A phenylalanine stood out among the smaller hydrophobic side chains and charged residues of a helical surface on the target, a type II toxin-antitoxin system RelE/ParE family toxin from an Acidobacteriota bacterium. An 80-residue minibinder was modelled against this surface. All structures and changes in binding described here were computed, and none was tested by experiment.

Target sequence: MARVIKRVAAKRDLTDHFVFLGENASVDVARRFLHACNVSFQALAQMPELGAQRSFRNHRFSSVRAWPVKGFERYLIFYSPLTDGVEILRVIHGARDIERLFHFH

Starting binder sequence: MSKLEILKSPSDLDSSDKKFLDKISKEVKKFKKKLKKKGLSEEKIKIKAILKIYALIYLYDFDDDDKADFFRFFAEELLK

Predicted structure:
Amino acid sequence: MARVIKRVAAKRDLTDHFVFLGENASVDVARRFLHACNVSFQALAQMPELGAQRSFRNHRFSSVRAWPVKGFERYLIFYSPLTDGVEILRVIHGARDIERLFHFH
Amino acid sequence: MSKLEILKSPSDLDSSDKKFLDKISKEVKKFKKKLKKKGLSEEKIKIKAILKIYALIYLYDFDDDDKADFFRFFAEELLK
Repeated sequence: MARVIKRVAAKRDLTDHFVFLGENASVDVARRFLHACNVSFQALAQMPELGAQRSFRNHRFSSVRAWPVKGFERYLIFYSPLTDGVEILRVIHGARDIERLFHFH
Repeated sequence: MSKLEILKSPSDLDSSDKKFLDKISKEVKKFKKKLKKKGLSEEKIKIKAILKIYALIYLYDFDDDDKADFFRFFAEELLK
């Protein structure tokens, strides 16, 4: 079965977004966000090539891909493929700011 | 039937479950202390703490589905 591994930074991102959404939208929106993230993580684990490959100055991140959270497309999932799944690196708000996130190359 | 019997009281928790709850409690205590230093009202601190607890439980990688169901049900009750 395909694995989803979350880095500490990704877990922190998700927790921060949940608190933000719960306070500034509603608990229901925040709950739906976490569910949408989990669904997206599972989809990526099954098909790691779904996300667009991103170029970073640091070649250590050459395998990093990005994919929007379904239903919350302002949030981007940054992940790396694994042999049998994915490793979730970050979940960053700013889907419409993709050019800014990737202008560092 | 058997699902409801599995979802009993916290006294059915093993040592790893209790360590998880202890870790959450410590993280929440530290979080609340930080918010108090910022001068937030007790009401706002309580709301933020509940949201933090929910997220920590929801994102935890439980090693079996019955434990996951139990803790996530508890987290949902906190939000009510």

Binder helix 3 supplied most of the starting interface. Its Y54 and A55 lay against that phenylalanine, target F18, while L51 covered target V19, G22 and E23, and L59 met target L14. From helix 4, binder E76 formed a salt bridge with target R31, and L79 touched target V27. Each design was made from, and compared with, the best binder so far, called the reference. All mutations were in the binder.

## Design 1: S11E and K48L

With S11E and K48L, predicted affinity rose. In helix 3, K48 had formed a salt bridge with target E23; leucine gave up the charge pairing but still rested against that glutamate. Loop position 11 made no lasting target contact in either form. Elsewhere, binder Y58 shifted from target L34 to F18 and R31, while Y54 and E76 lost their contacts with target R31.

An exposed salt bridge competes with water, so nonpolar packing may have been a good substitute, although the two mutations were not tested separately. Both were carried forward.

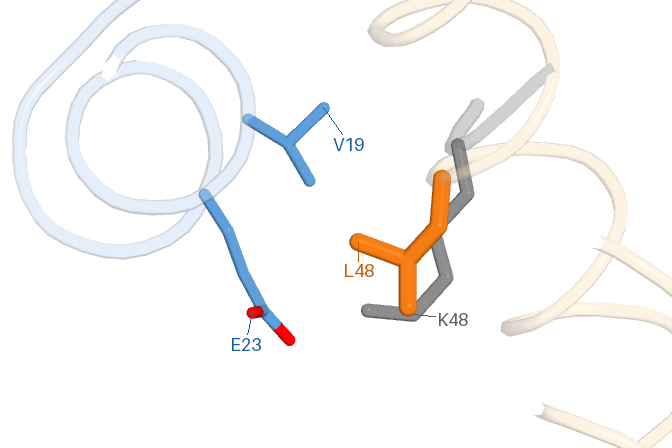
K48L beside target V19 and E23, with the old side chain in gray, the new one in orange and target residues in blue. These views use one predicted model apiece and draw its polar contacts as dashes; the text counts only contacts that most of the models share.

## Design 2: L51K and A55Q

The design carrying L51K and A55Q ranked far worse and was discarded. In the reference, these helix 3 residues covered the middle of the site, L51 over target V19, G22 and E23, and A55 against target T15 and F18. The mutant could not be placed reliably, so its contacts were unknown. Burying a lysine's charge, or fitting glutamine into an alanine-sized space, could each have disrupted this close fit.

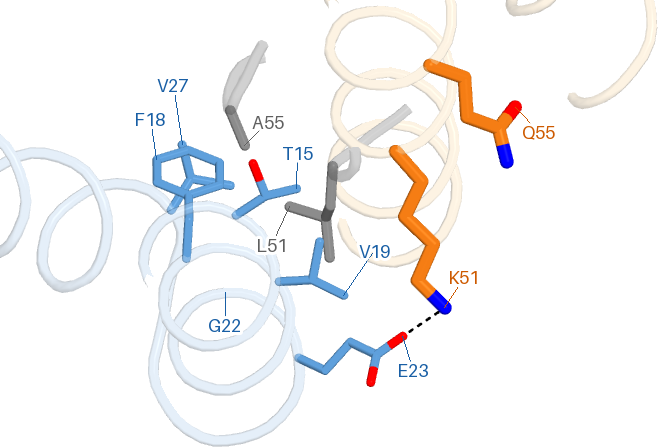
L51K and A55Q with target T15, F18, V19, G22, E23 and V27.

## Design 3: I47R and Y58A

Combining I47R and Y58A in helix 3 made the modelled interaction stronger. I47 had not engaged the target, whereas the longer, positively charged arginine formed a salt bridge with target E23. Y58 had leaned on target F18 and R31 and hydrogen-bonded to the latter; alanine only grazed target L34. Binder L59 also lost a contact with target K6.

The new charge pair may have outweighed these losses, or the bulky tyrosine may have contributed less than its contacts suggested. Both mutations entered the reference.

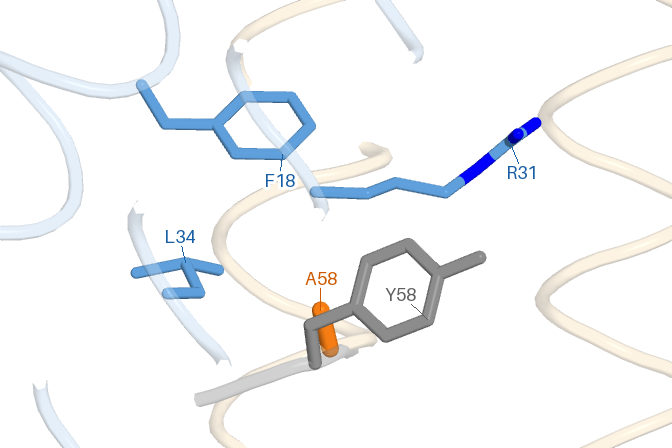
Y58A with target F18, R31 and L34.

## Design 4: D14S

D14S alone raised predicted affinity and was kept. Neither aspartate nor serine at this loop position held a contact with the target. On helix 3, however, binder K44 now lay against target E23, and L51 extended its packing to target F18. The benefit was therefore probably indirect, perhaps through a small change in how the helix was seated.

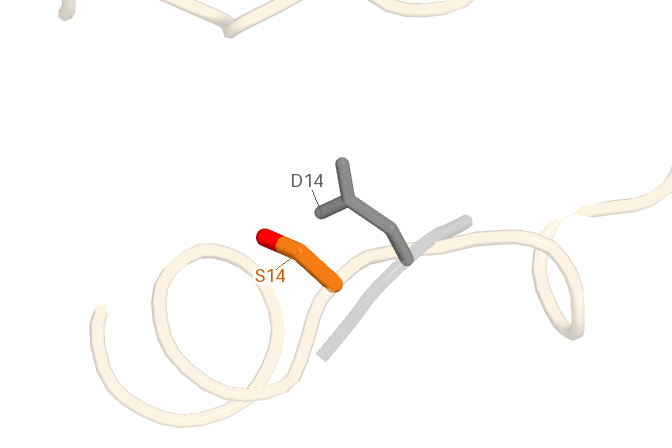
D14S, with no target residue near enough to be drawn.

## Design 5: K38E and D64E

Predicted affinity fell with K38E and D64E, and neither was retained. Both positions, in helix 2 and a loop respectively, stayed clear of the target. The recently gained K44 and L51 contacts disappeared, as did the salt bridge from binder E76 to target R31, which had re-formed in the reference. Binder L59 gained a contact with target K11, but binder R72 approached target R31, a pairing of positive charges likely to be unfavorable.

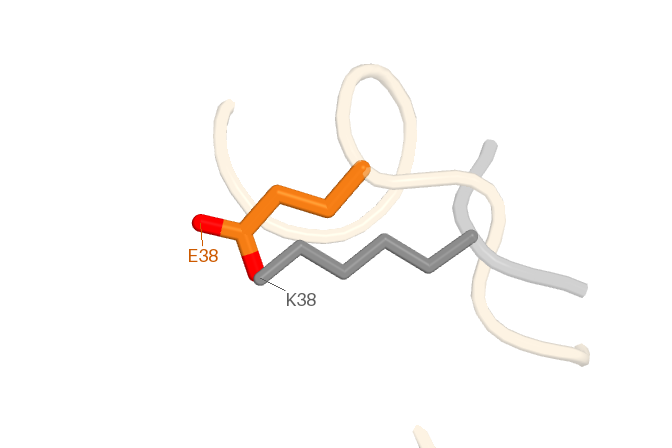
K38E, with no target residue in drawing range.

## Design 6: E27D, K38E and L78I

Together, E27D and K38E in helix 2 and L78I in helix 4 weakened the modelled interaction, so the reference stood. None of these positions engaged the target before or after. Binder K44 again parted from target E23, and L51 from target F18. K38E had now appeared in two poorer designs, but never alone, so its own effect remained uncertain.

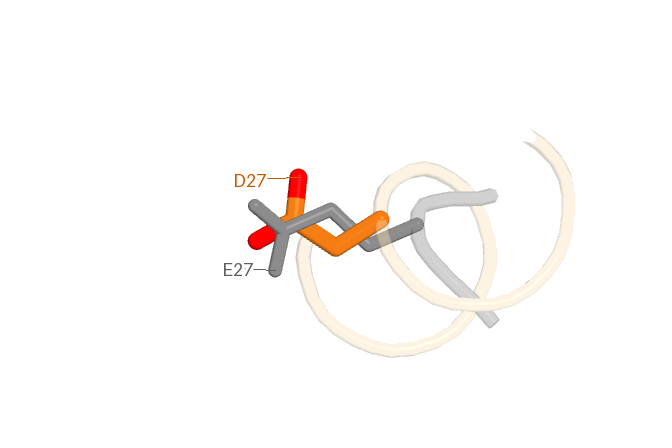
E27D, too far from the target for any of its residues to appear.

## Design 7: L7Y and I53V

A binder with L7Y in helix 1 and I53V in helix 3 ranked worse and was set aside. Old and new side chains alike lacked persistent target contacts. Binder L59 picked up target L34, while K44 lost target E23 and L51 lost target F18. Changing the size of these hydrophobic residues may have altered the binder's own packing.

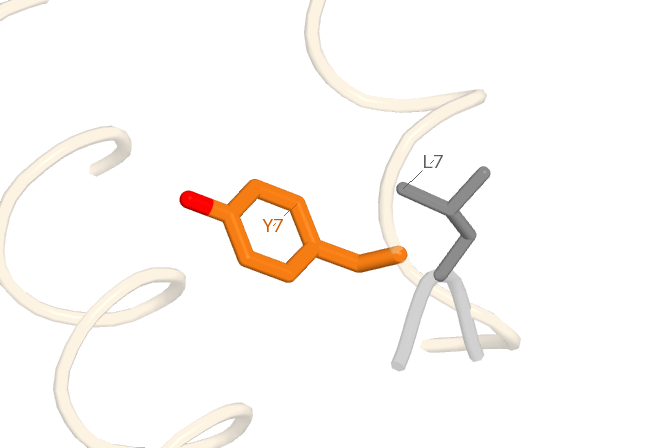
L7Y, with the old binder superimposed on the new pose and no target residue close enough to draw.

## Design 8: K23E, L56M and F70M

The modelled interaction became stronger with K23E, L56M and F70M. In helix 3, methionine 56 brushed target T15 just as lightly as leucine had. Binder positions 23, in helix 2, and 70, in helix 4, remained out of contact. The contacts did not explain the improvement, and all three mutations were carried forward together.

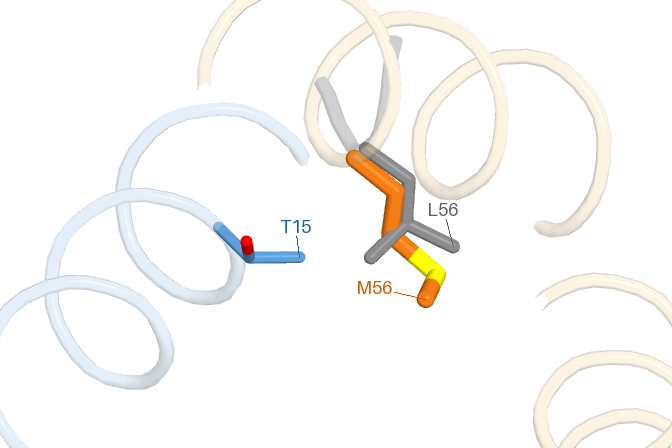
L56M beside target T15.

## Design 9: L48Y and L79N

L48Y with L79N caused a large fall in predicted affinity, and both were dropped. Tyrosine 48 lay against target V19 and E23, as leucine did in the reference. In helix 4, however, asparagine 79 lost the leucine's contact with target V27. Binder K44 also left target E23, and the E76 salt bridge to target R31 broke.

Binder K52 gained a hydrogen bond to target T15 and a salt bridge to target D16, which evidently did not compensate. Removing the valine's nonpolar partner was a plausible cause, though the larger ring at position 48 could also have contributed.

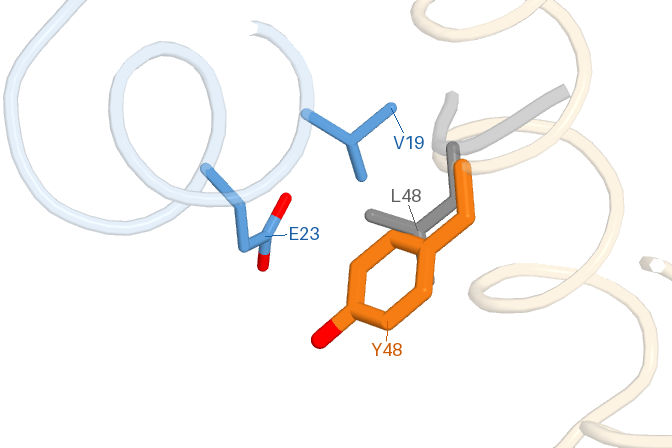
L48Y beside target V19 and E23.

## Design 10: F20Y

The single mutation F20Y ranked worse and was not adopted. It added only a hydroxyl group to a helix 2 side chain that made no regular target contact either way. Nevertheless, binder K44, L51 and L79 lost their packing against target E23, F18 and V27, respectively, while L59 gained target T15. The polar group may have been poorly accommodated within the binder.

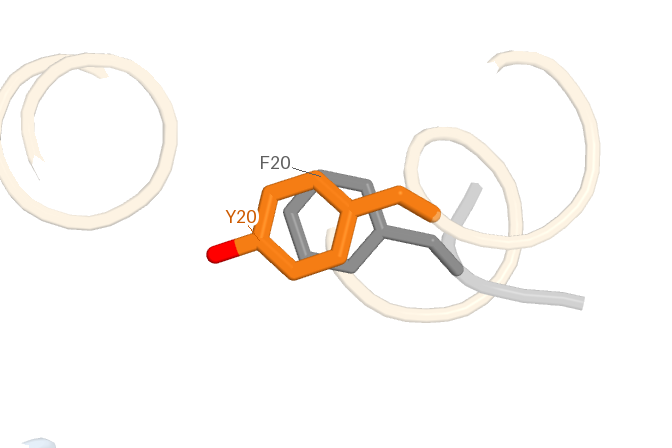
F20Y, with no target residue close enough to show.

## Design 11: D17N

After D17N, the modelled interaction was much weaker, so the aspartate stayed. Neither form of this helix 2 residue engaged the target. Binder L59 gained target L34, but the links from K44 to target E23, L51 to target F18 and E76 to target R31 were lost. Aspartate often stabilizes the beginning of a helix, and such a structural role might have accounted for the sensitivity.

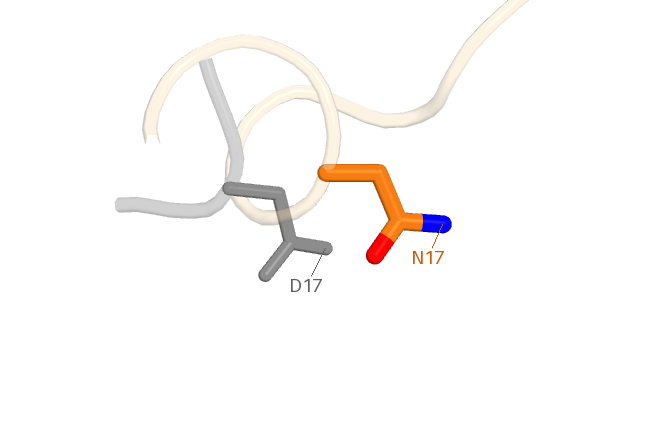
D17N, with the target beyond drawing range.

## Design 12: D12P, F62T and E77Q

The loop mutations D12P and F62T, joined by E77Q in helix 4, lowered predicted affinity sharply and were rejected. None of the positions had a stable target contact in either model. Yet binder E76 and L79 released target R31 and V27, and K44 released target E23. This pattern suggested a disturbance of helix 4, without identifying the mutation responsible.

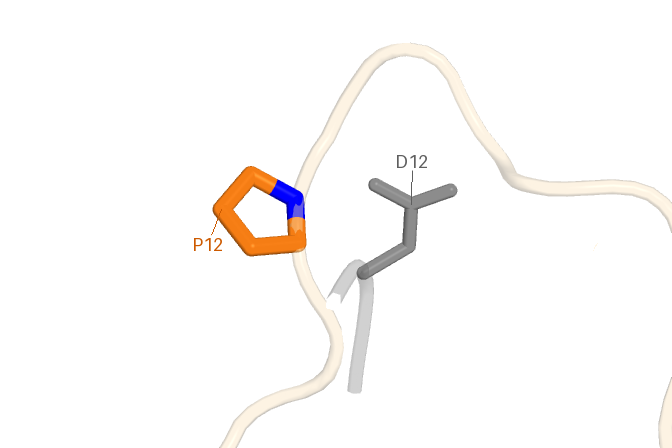
D12P, with no target residue near enough to include.

## Design 13: I6S and D12P

Pairing I6S in helix 1 with D12P in the loop gave a design that ranked worse, leaving the reference unchanged. Both positions remained off the interface, while binder K44 lost target E23 and L51 lost target F18. Serine removed hydrophobic bulk and proline restricted the backbone; either could have affected the fold.

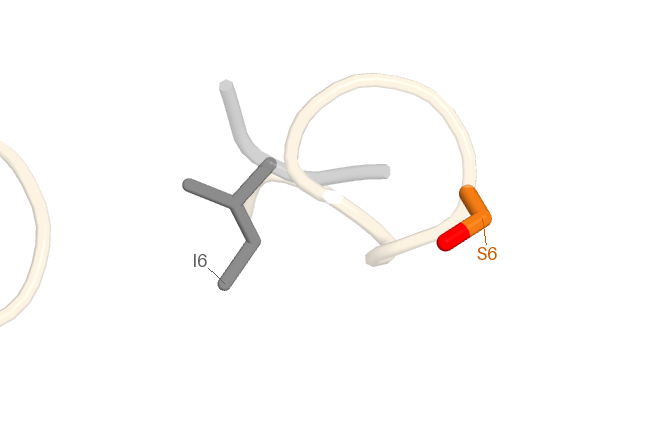
I6S, with the old binder laid over the new pose and no target residue within drawing range.

## Design 14: K19R and K29N

Introducing K19R and K29N into helix 2 reduced predicted affinity, and both lysines were retained. Neither position made lasting contact with the target before or after, and the interface contacts were unchanged, offering no explanation.

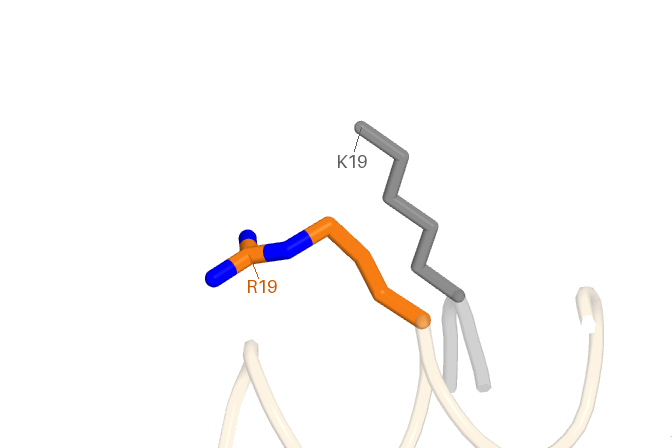
K19R, with no target residue close enough to appear.

## Design 15: K80A

K80A, at the binder's C terminus, ranked far worse and was discarded. Neither lysine nor alanine held on to the target. Binder K44 lost target E23 and L51 lost target F18, but the same losses had accompanied milder declines, so they did not account for the size of this one.

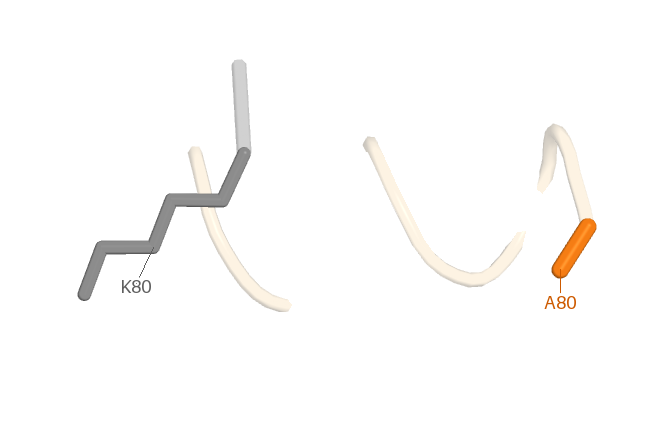
K80A, with the old binder overlaid on the new pose and no target residue near enough to show.

## Design 16: S9D and F62T

With S9D and F62T, the modelled interaction weakened greatly, and the reference was kept. These loop positions stayed out of contact, yet binder K44, L51 and E76 lost their respective contacts with target E23, F18 and R31. Both designs containing F62T had fared very poorly, suggesting that the phenylalanine supported the binder's structure, although the mutation was never isolated.

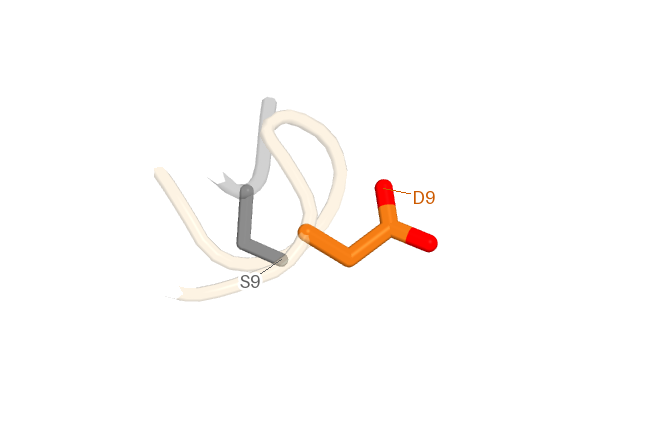
S9D, with no target residue sufficiently close to draw.

## Design 17: K44N and L48K

Predicted affinity fell steeply with K44N and L48K in helix 3, and neither was kept. Asparagine 44 lost the lysine's packing against target E23, and lysine 48 only skimmed target V19 and E23, where leucine had nestled. The salt bridges from binder R47 to target E23 and E76 to target R31 vanished, along with the L51 contact to target F18.

Restoring lysine 48 thus did not restore its original salt bridge. As in design 1, the result was consistent with a preference for leucine, but a second mutation shared in the outcome.

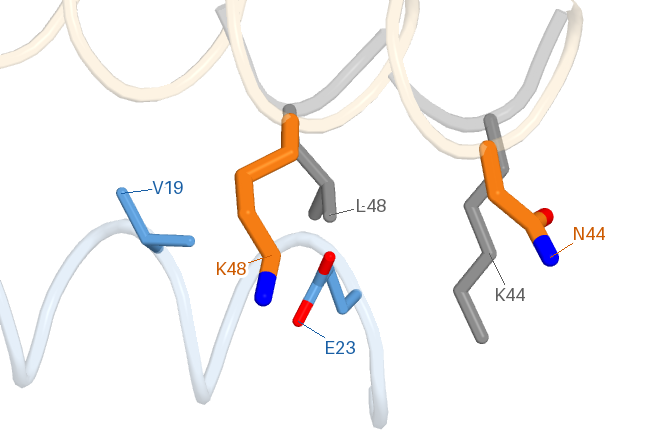
L48K and K44N beside target V19 and E23.

## The final binder

Design 8 was the best overall, ranking far better than the start, with a confidently predicted interface. It carried S11E, D14S, K23E, I47R, K48L, L56M, Y58A and F70M.

Final binder sequence: MSKLEILKSPEDLSSSDKKFLDEISKEVKKFKKKLKKKGLSEEKIKRLAILKIYAMIALYDFDDDDKADMFRFFAEELLK

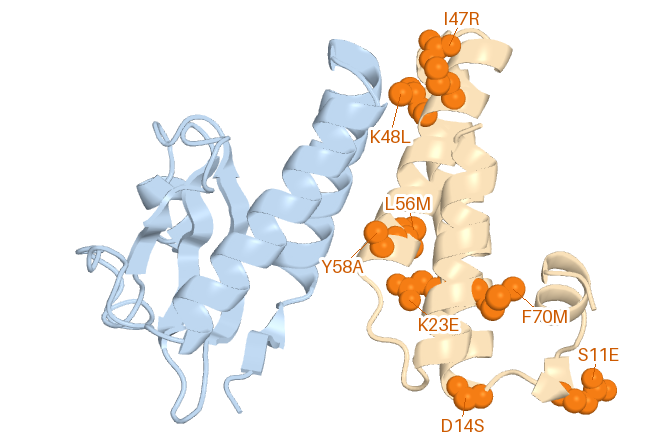
The final complex, with the target in pale blue, the binder in pale orange and side chains that differ from the start as orange spheres.

## What the predictions favored

The predictions favored a largely nonpolar face on binder helix 3: leucines at 48 and 51 over target V19 and its neighbors, an aromatic Y54 and a small A55 against target F18, and L59 on target L14. A large side chain at 58 was not required. Complementary charges bordered this patch, with binder R47 and K44 at target E23 and binder E76 at target R31, while L79 gave target V27 a hydrophobic partner.

The changes to avoid, though tested only in combinations, were charged or polar replacements at binder positions 48, 51, 55 and 79. Away from the interface, the models favored keeping binder D17, F20, K80 and probably F62. They generally preferred a scaffold that held L51 against target F18 and K44 against target E23.